The target was peptidyl-tRNA hydrolase, an enzyme that frees tRNA from unfinished peptide chains. The site lay along one exposed helix, where nonpolar side chains sat among charged ones, and extended onto a neighbouring strand and loop.

Target sequence: MTRESNPDKLYIAVRADIAPGLQTAQACHAAFQFYHEHPELTREWIRTSNFIVIVNVENEEQLITLATDARLGEGLAVSMVNEPDLGDEYTAIAIEAGETASALCASFPLCLRNAFTY

Starting design, a 66-residue minibinder: NPLSDMEKNDALWQIVEEKLASGELPDNLKSRQLIASIIKRHFEEKSKTSVKEIIEEILEAIAKAQ

Co-folded model of the target and the binder:
Amino acid sequence: MTRESNPDKLYIAVRADIAPGLQTAQACHAAFQFYHEHPELTREWIRTSNFIVIVNVENEEQLITLATDARLGEGLAVSMVNEPDLGDEYTAIAIEAGETASALCASFPLCLRNAFTY
Amino acid sequence: NPLSDMEKNDALWQIVEEKLASGELPDNLKSRQLIASIIKRHFEEKSKTSVKEIIEEILEAIAKAQ
């Protein structure tokens, strides 16, 4: 393997405007939904990388905007999670791993950054 | 009853992806980015524009870009 780069990371984006426990649960749902919908992509990513990055978006509108850019704009595989207990709003997405996903997500903070205590 | 943001987004994605598959919309990166930008603007502006009107706007913008 002569062409080595940083491992392609599976990006999961979760709404920051829901409770932290729900954020973590929705991130898990996004990962399982992505595997369910894209099993071959997921198996290859597991074999070659297996790195996950979870970022926050501010709200449903920002989540939809990111998902639209990724899926419609860039043609990436995107899985979306909705939550019936929140009026069927979208809560999280998982984006096909690769440099394009990293570029789309670069401006968003890591999930639960405000929950850290040092 | 008005469509939720989720229902509106689902309908837009379904129609756009059907038209990309059929060739009614060109499936290349520049066209995809133009389509995405139009849809994003309507959500960011909290536009009351209907799904049909947004699709018409997309078709017109793509035709002008060709």

All structures and outcomes here came from computation, and no affinity was measured. Each design was made from the best one so far, called the reference, and compared with it. Replacements were always in the binder, and every residue named below with a number of 60 or above belongs to the target.

The starting binder used two helices. On the first, Met6, Asn9 and Asp10 gathered around target Tyr90, while Trp13 lay against Ala67, Thr68, Arg71, Leu72 and Met80. On the second, Arg32 hydrogen-bonded to the target backbone and Lys40 paired with target Asp69.

Design 1, p.Arg32Trp/p.Ala36Met, had much lower predicted affinity. No reliable complex could be modelled, leaving only the old contacts to interpret. Arg32 had bonded to the backbone of target Arg71 and Leu72, near the helix end, where carbonyls are available to donors. Tryptophan probably could not copy that arrangement, and methionine may have crowded Thr68 and Leu72 where Ala36 had fitted.

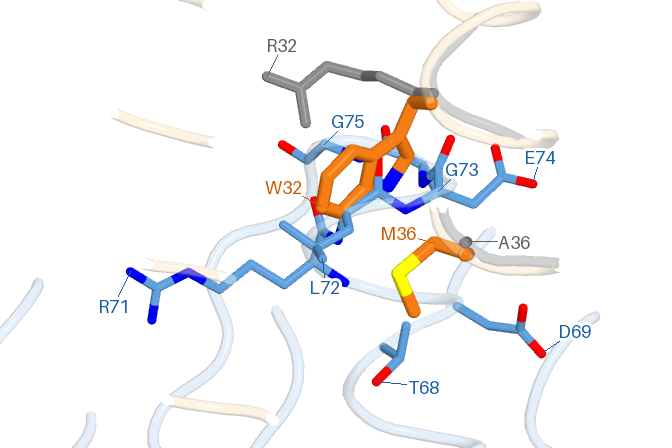
The replacements p.Arg32Trp/p.Ala36Met laid onto the reference pose near target Thr68, Arg71 and Leu72, with old side chains gray, new ones orange and target residues blue. Dashes in these pictures mark polar contacts in a single prediction; the description keeps to bonds found in a majority of the models.

Design 2 carried p.Asn9Trp/p.Ala36His, and predicted affinity fell sharply. The binder could not be placed with confidence. Asn9 had rested against target Tyr90, and Ala36 against Thr68 and Leu72, so either new ring may have been too bulky for its space.

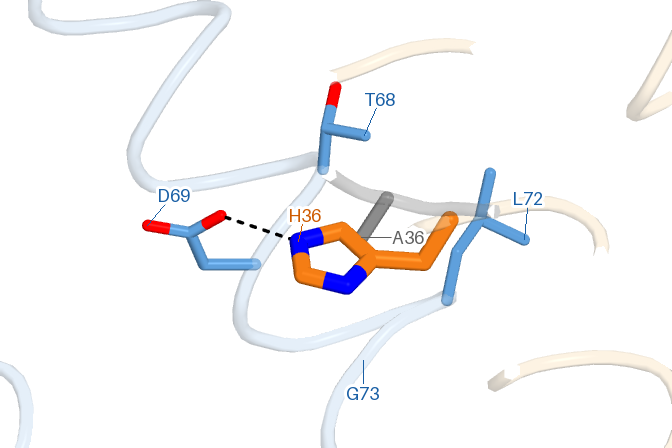
The replacement p.Ala36His beside target Thr68, Asp69 and Leu72.

With p.Asn9Val/p.Gln33Arg, design 3 had much higher predicted affinity and became the reference. Position 9 exchanged a contact with target Tyr90 for one with Ile64, a good nonpolar partner for valine. On the second helix, Gln33 had only grazed Gly73 and Glu74, whereas Arg33 formed a salt bridge with Glu74. Binder Met6 also gained contacts with Glu60 and Ile64 while leaving Asn82. Either replacement, or both, could have supplied the gain.

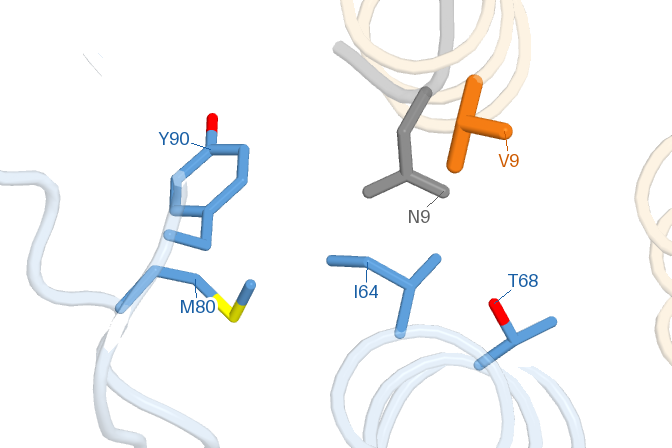
The replacement p.Asn9Val among target Ile64, Thr68, Met80 and Tyr90.

Design 4, p.Asp10Glu/p.Trp13Phe/p.Lys46Gly, raised predicted affinity, and all three replacements were carried forward. Phe13 covered the same target patch as tryptophan, without the hydrogen bond to Thr68. Glu10 lost the hydrogen bond to Tyr90, and Gly46, in a binder loop, gave up a salt bridge with Glu61. Although Met6 gained contact with Asp88 and a backbone hydrogen bond to Tyr90, the contacts did not readily explain the improvement.

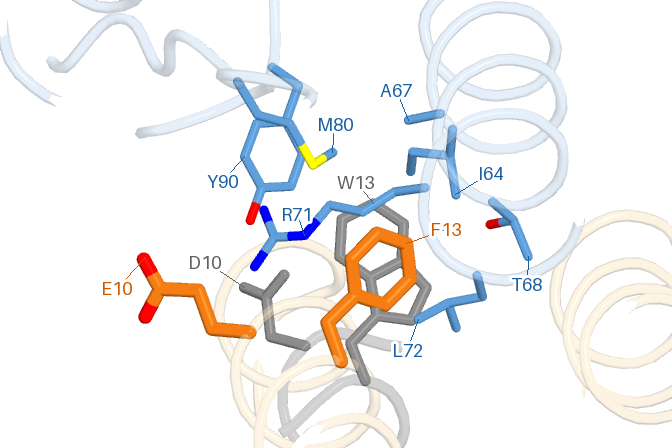
The replacements p.Trp13Phe/p.Asp10Glu with target Thr68, Arg71, Leu72, Met80 and Tyr90.

In design 5, p.Met6Arg/p.Glu10Asp left predicted affinity about the same, and neither was kept. Arg6 retained methionine's contacts, reached target Asn82 and formed a salt bridge with Asp88, while Asp10 made a backbone hydrogen bond to Tyr90. The new polar contacts may have only repaid the cost of displacing water.

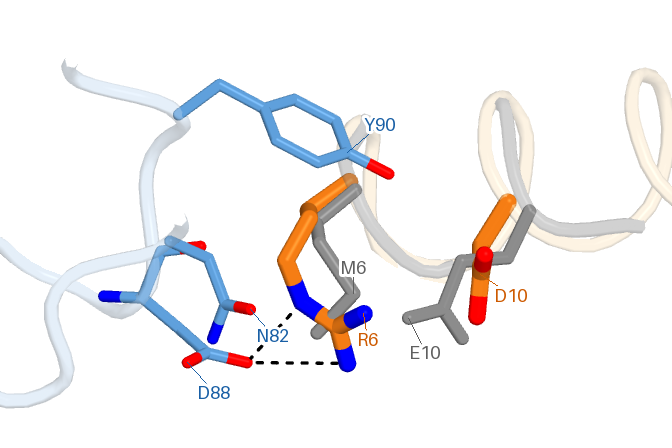
The replacements p.Met6Arg/p.Glu10Asp near target Asn82, Asp88 and Tyr90.

Design 6 introduced p.Phe13Leu/p.Val16Asp and had far lower predicted affinity. It yielded no dependable binding geometry. Both original residues had touched target Leu72 from the first helix. Leucine lacked the broad face of the ring, and aspartate would have put a charge against a nonpolar side chain, so either could have disrupted the central patch.

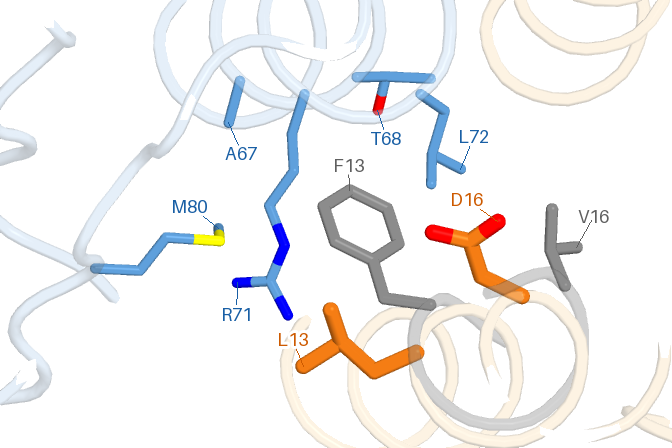
The replacements p.Phe13Leu/p.Val16Asp laid onto the reference pose by target Arg71, Leu72 and Met80.

For design 7, p.Met6Gln/p.Lys40Arg, predicted affinity was essentially unchanged, and the reference stood. Gln6 met target Asp88 and Tyr90 much as methionine had. Arg40 lost contact with Thr68 but preserved the salt bridge to Asp69, suggesting that either positive side chain could serve there.

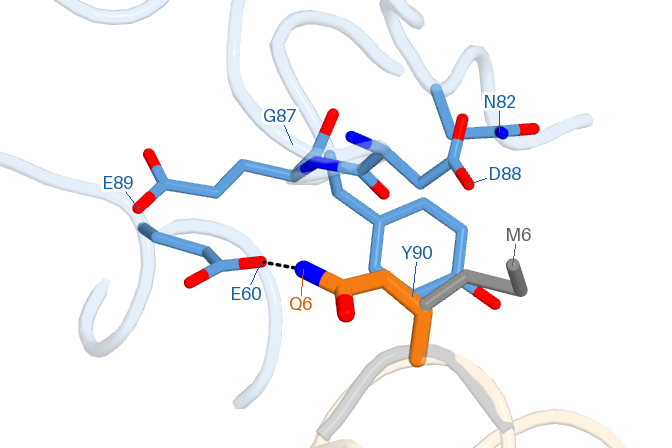
The replacement p.Met6Gln near target Asn82, Asp88 and Tyr90.

Design 8, p.Ile39Tyr/p.Lys40Leu/p.Glu44Tyr, lowered predicted affinity greatly. Along the second helix, Tyr39 still touched target Thr68, and Tyr44 turned marginal contacts into packing against Glu61 and a hydrogen bond to Thr65. Leu40, however, could not pair with Asp69, and contacts from binder Met6 to Asp88 and Val9 to Ile64 disappeared. The missing salt bridge was a plausible cause, though the tyrosines might also have shifted the binder.

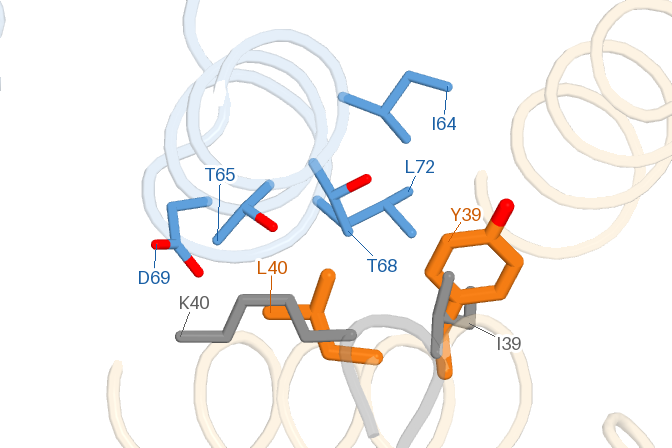
The replacements p.Lys40Leu/p.Ile39Tyr opposite target Thr65, Thr68 and Asp69.

Design 9 combined p.Met6Arg/p.Val9Ala and became the reference with a higher predicted affinity. Arg6 lay against target Asn82, Asp88, Glu89 and Tyr90, engaging Asp88 through both a salt bridge and a hydrogen bond to its backbone. Ala9 kept valine's contact with Ile64 but not those with Met80 and Tyr90. Since Arg6 had brought no net gain in design 5, its smaller neighbour may have helped it settle, but the two effects were not separated.

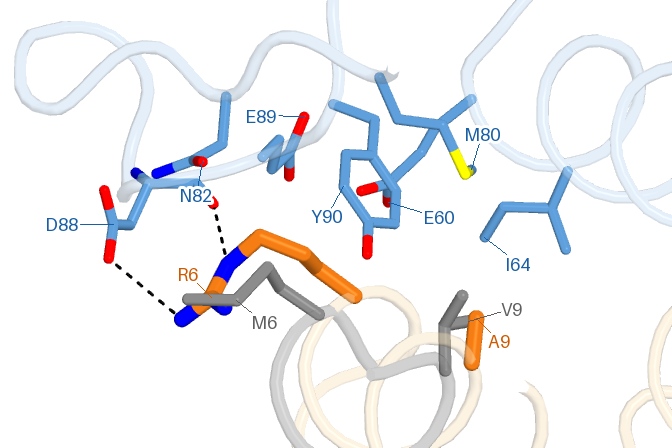
The replacements p.Met6Arg/p.Val9Ala with target Ile64, Asn82, Asp88, Glu89 and Tyr90.

With p.Glu17Val/p.Arg32His in design 10, predicted affinity was much lower. The modelled placement was uncertain. Valine removed the charge through which Glu17 had paired with target Arg71, and histidine was probably too short to reproduce all of Arg32's bonds to the target backbone.

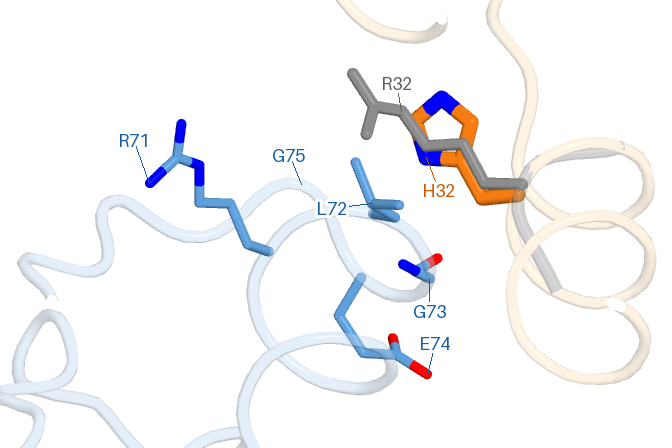
The replacement p.Arg32His laid onto the reference pose beside target Arg71, Leu72 and Gly73.

Design 11, p.Arg6Phe/p.Phe13Asn/p.Arg32Ser, brought a large drop in predicted affinity. No trustworthy complex emerged. The binder had lost the charge facing target Asp88, the ring covering the central patch and the long donor reaching the helix end, so blame could not be assigned to one position.

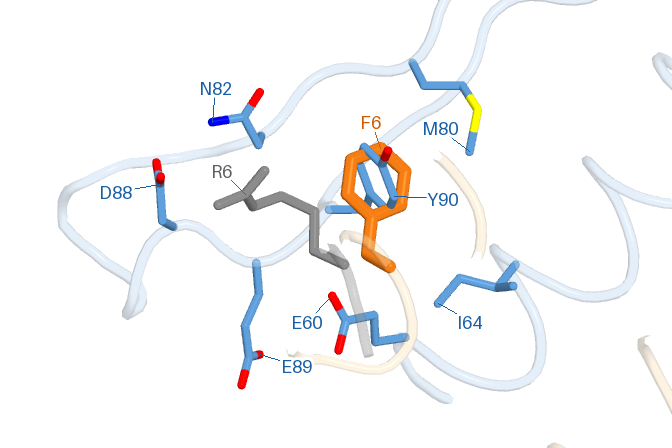
The replacement p.Arg6Phe laid onto the reference pose near target Asn82, Asp88 and Tyr90.

Design 12 carried p.Arg6Asn/p.Glu17Asp/p.Arg32His, and its predicted affinity was far lower. Each shorter side chain did part of the old job. Asn6 bonded to the backbone of target Asp88 but had no salt bridge. Asp17 still paired with Arg71 but lost the packing against Arg71 and Leu72. His32 bonded to the backbone of Leu72 but no longer to that of Arg71. Together, these losses suggested that reach mattered as well as polarity.

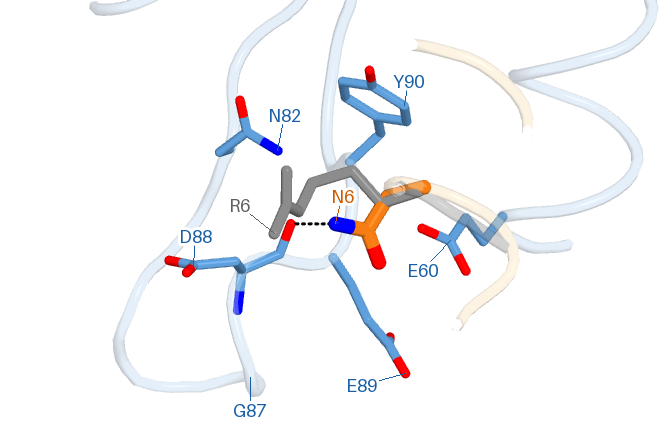
The replacement p.Arg6Asn beside target Asp88, Glu89 and Tyr90.

Design 13, p.Asp5Tyr/p.Phe13His, roughly matched the reference in predicted affinity and was not adopted. Tyr5 removed a negative charge near target Glu60 and touched Glu61. His13 hydrogen-bonded to Thr68 and Arg71 but lost Met80, while binder Glu17 lost its salt bridge to Arg71 and its contact with Leu72. Gains and losses may have cancelled.

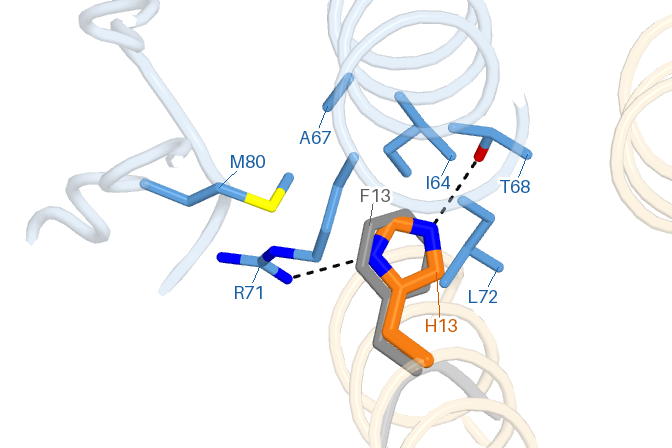
The replacement p.Phe13His among target Thr68, Arg71, Leu72 and Met80.

In design 14, p.Glu10Asp/p.Phe13Tyr/p.Glu44Gln made no appreciable difference to predicted affinity, so the reference remained. Tyr13 kept the ring's contacts and added hydrogen bonds to target Thr68 and the backbone of Ile64. Asp10 bonded to Tyr90, and Gln44 stayed at the fringe near Glu61 and Thr65. Once more, extra hydrogen bonds brought no evident benefit.

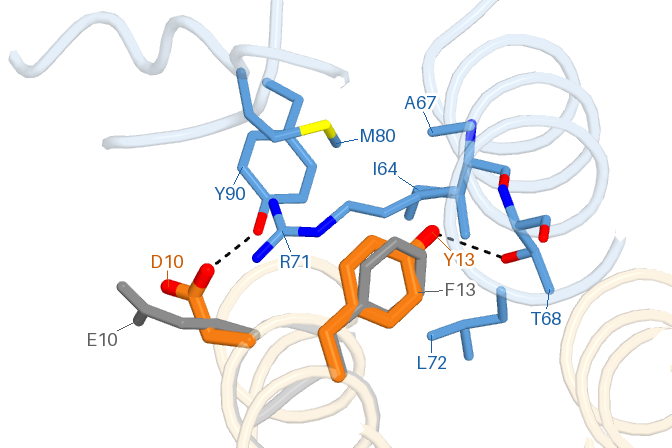
The replacements p.Phe13Tyr/p.Glu10Asp with target Ile64, Thr68 and Tyr90.

Design 15, p.Arg6Lys/p.Arg32Tyr/p.Glu44Gln, had much lower predicted affinity. Its position on the target could not be established. Gln44 had been tolerated in design 14 and Lys6 retained a positive charge, making the loss of Arg32's bonds to the target backbone the likeliest cause, although lysine may also have fitted the Asp88 loop less well.

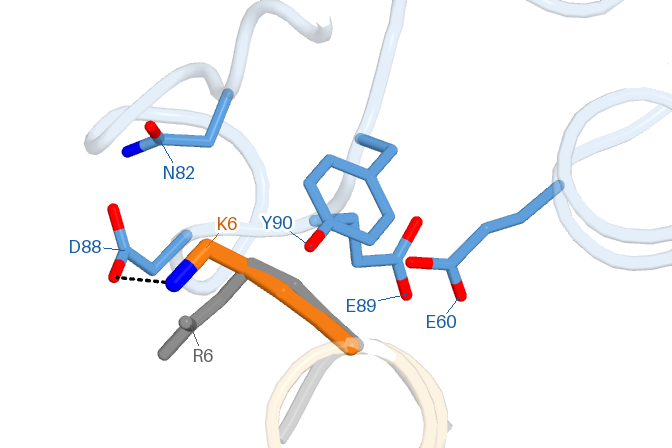
The replacement p.Arg6Lys near target Asn82, Asp88 and Tyr90.

Design 16 introduced p.Ala9Ser/p.Phe13Tyr/p.Ala36Gly, and predicted affinity fell steeply. There was no convincing complex to inspect. Because Tyr13 had been tolerated earlier, suspicion fell on the lost alanines. Serine would have brought a hydroxyl to target Ile64, while glycine removed the methyl group that met Thr68 and may have loosened the second helix.

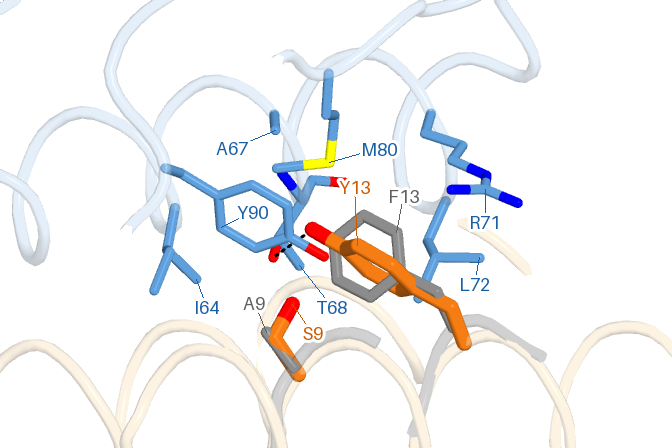
The replacements p.Phe13Tyr/p.Ala9Ser with target Ile64, Thr68, Met80 and Tyr90.

The best design overall was design 9, with much higher predicted affinity than the start. It had accumulated p.Met6Arg/p.Asn9Ala/p.Asp10Glu/p.Trp13Phe/p.Gln33Arg/p.Lys46Gly.

Final sequence: NPLSDREKAEALFQIVEEKLASGELPDNLKSRRLIASIIKRHFEEGSKTSVKEIIEEILEAIAKAQ

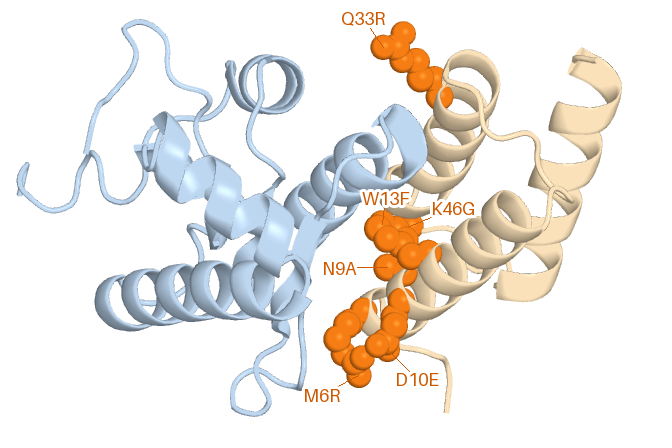
The whole final complex, with the target pale blue, the binder pale orange and side chains that differ from the start as orange spheres.

The predictions favored a close-fitting, largely nonpolar centre. Binder position 13 suited an aromatic ring over target Ala67, Thr68, Arg71, Leu72 and Met80: phenylalanine was retained, and tyrosine and histidine each appeared in a comparable design. Around it, the favored arrangement had Ala9 and Phe43 against target Ile64, Val16 against Leu72, and Ala36 and Ile39 against Thr68.

At the rim, they favored long charged side chains. Binder Arg32 reached the backbone at the end of the target helix, and every design that replaced it had much lower predicted affinity, though always alongside other replacements. Binder Arg33 faced target Glu74, lysine or arginine at 40 faced Asp69, and Glu17 faced Arg71. Arg6 suited the Asp88 loop, although methionine and glutamine were also accommodated there.

The disfavored combinations included those that replaced Ala36 with a bulky residue or glycine, removed the ring at 13, put an acid at 16 or took the positive charge from 40. Added hydrogen bonds alone were a poor guide to higher predicted affinity.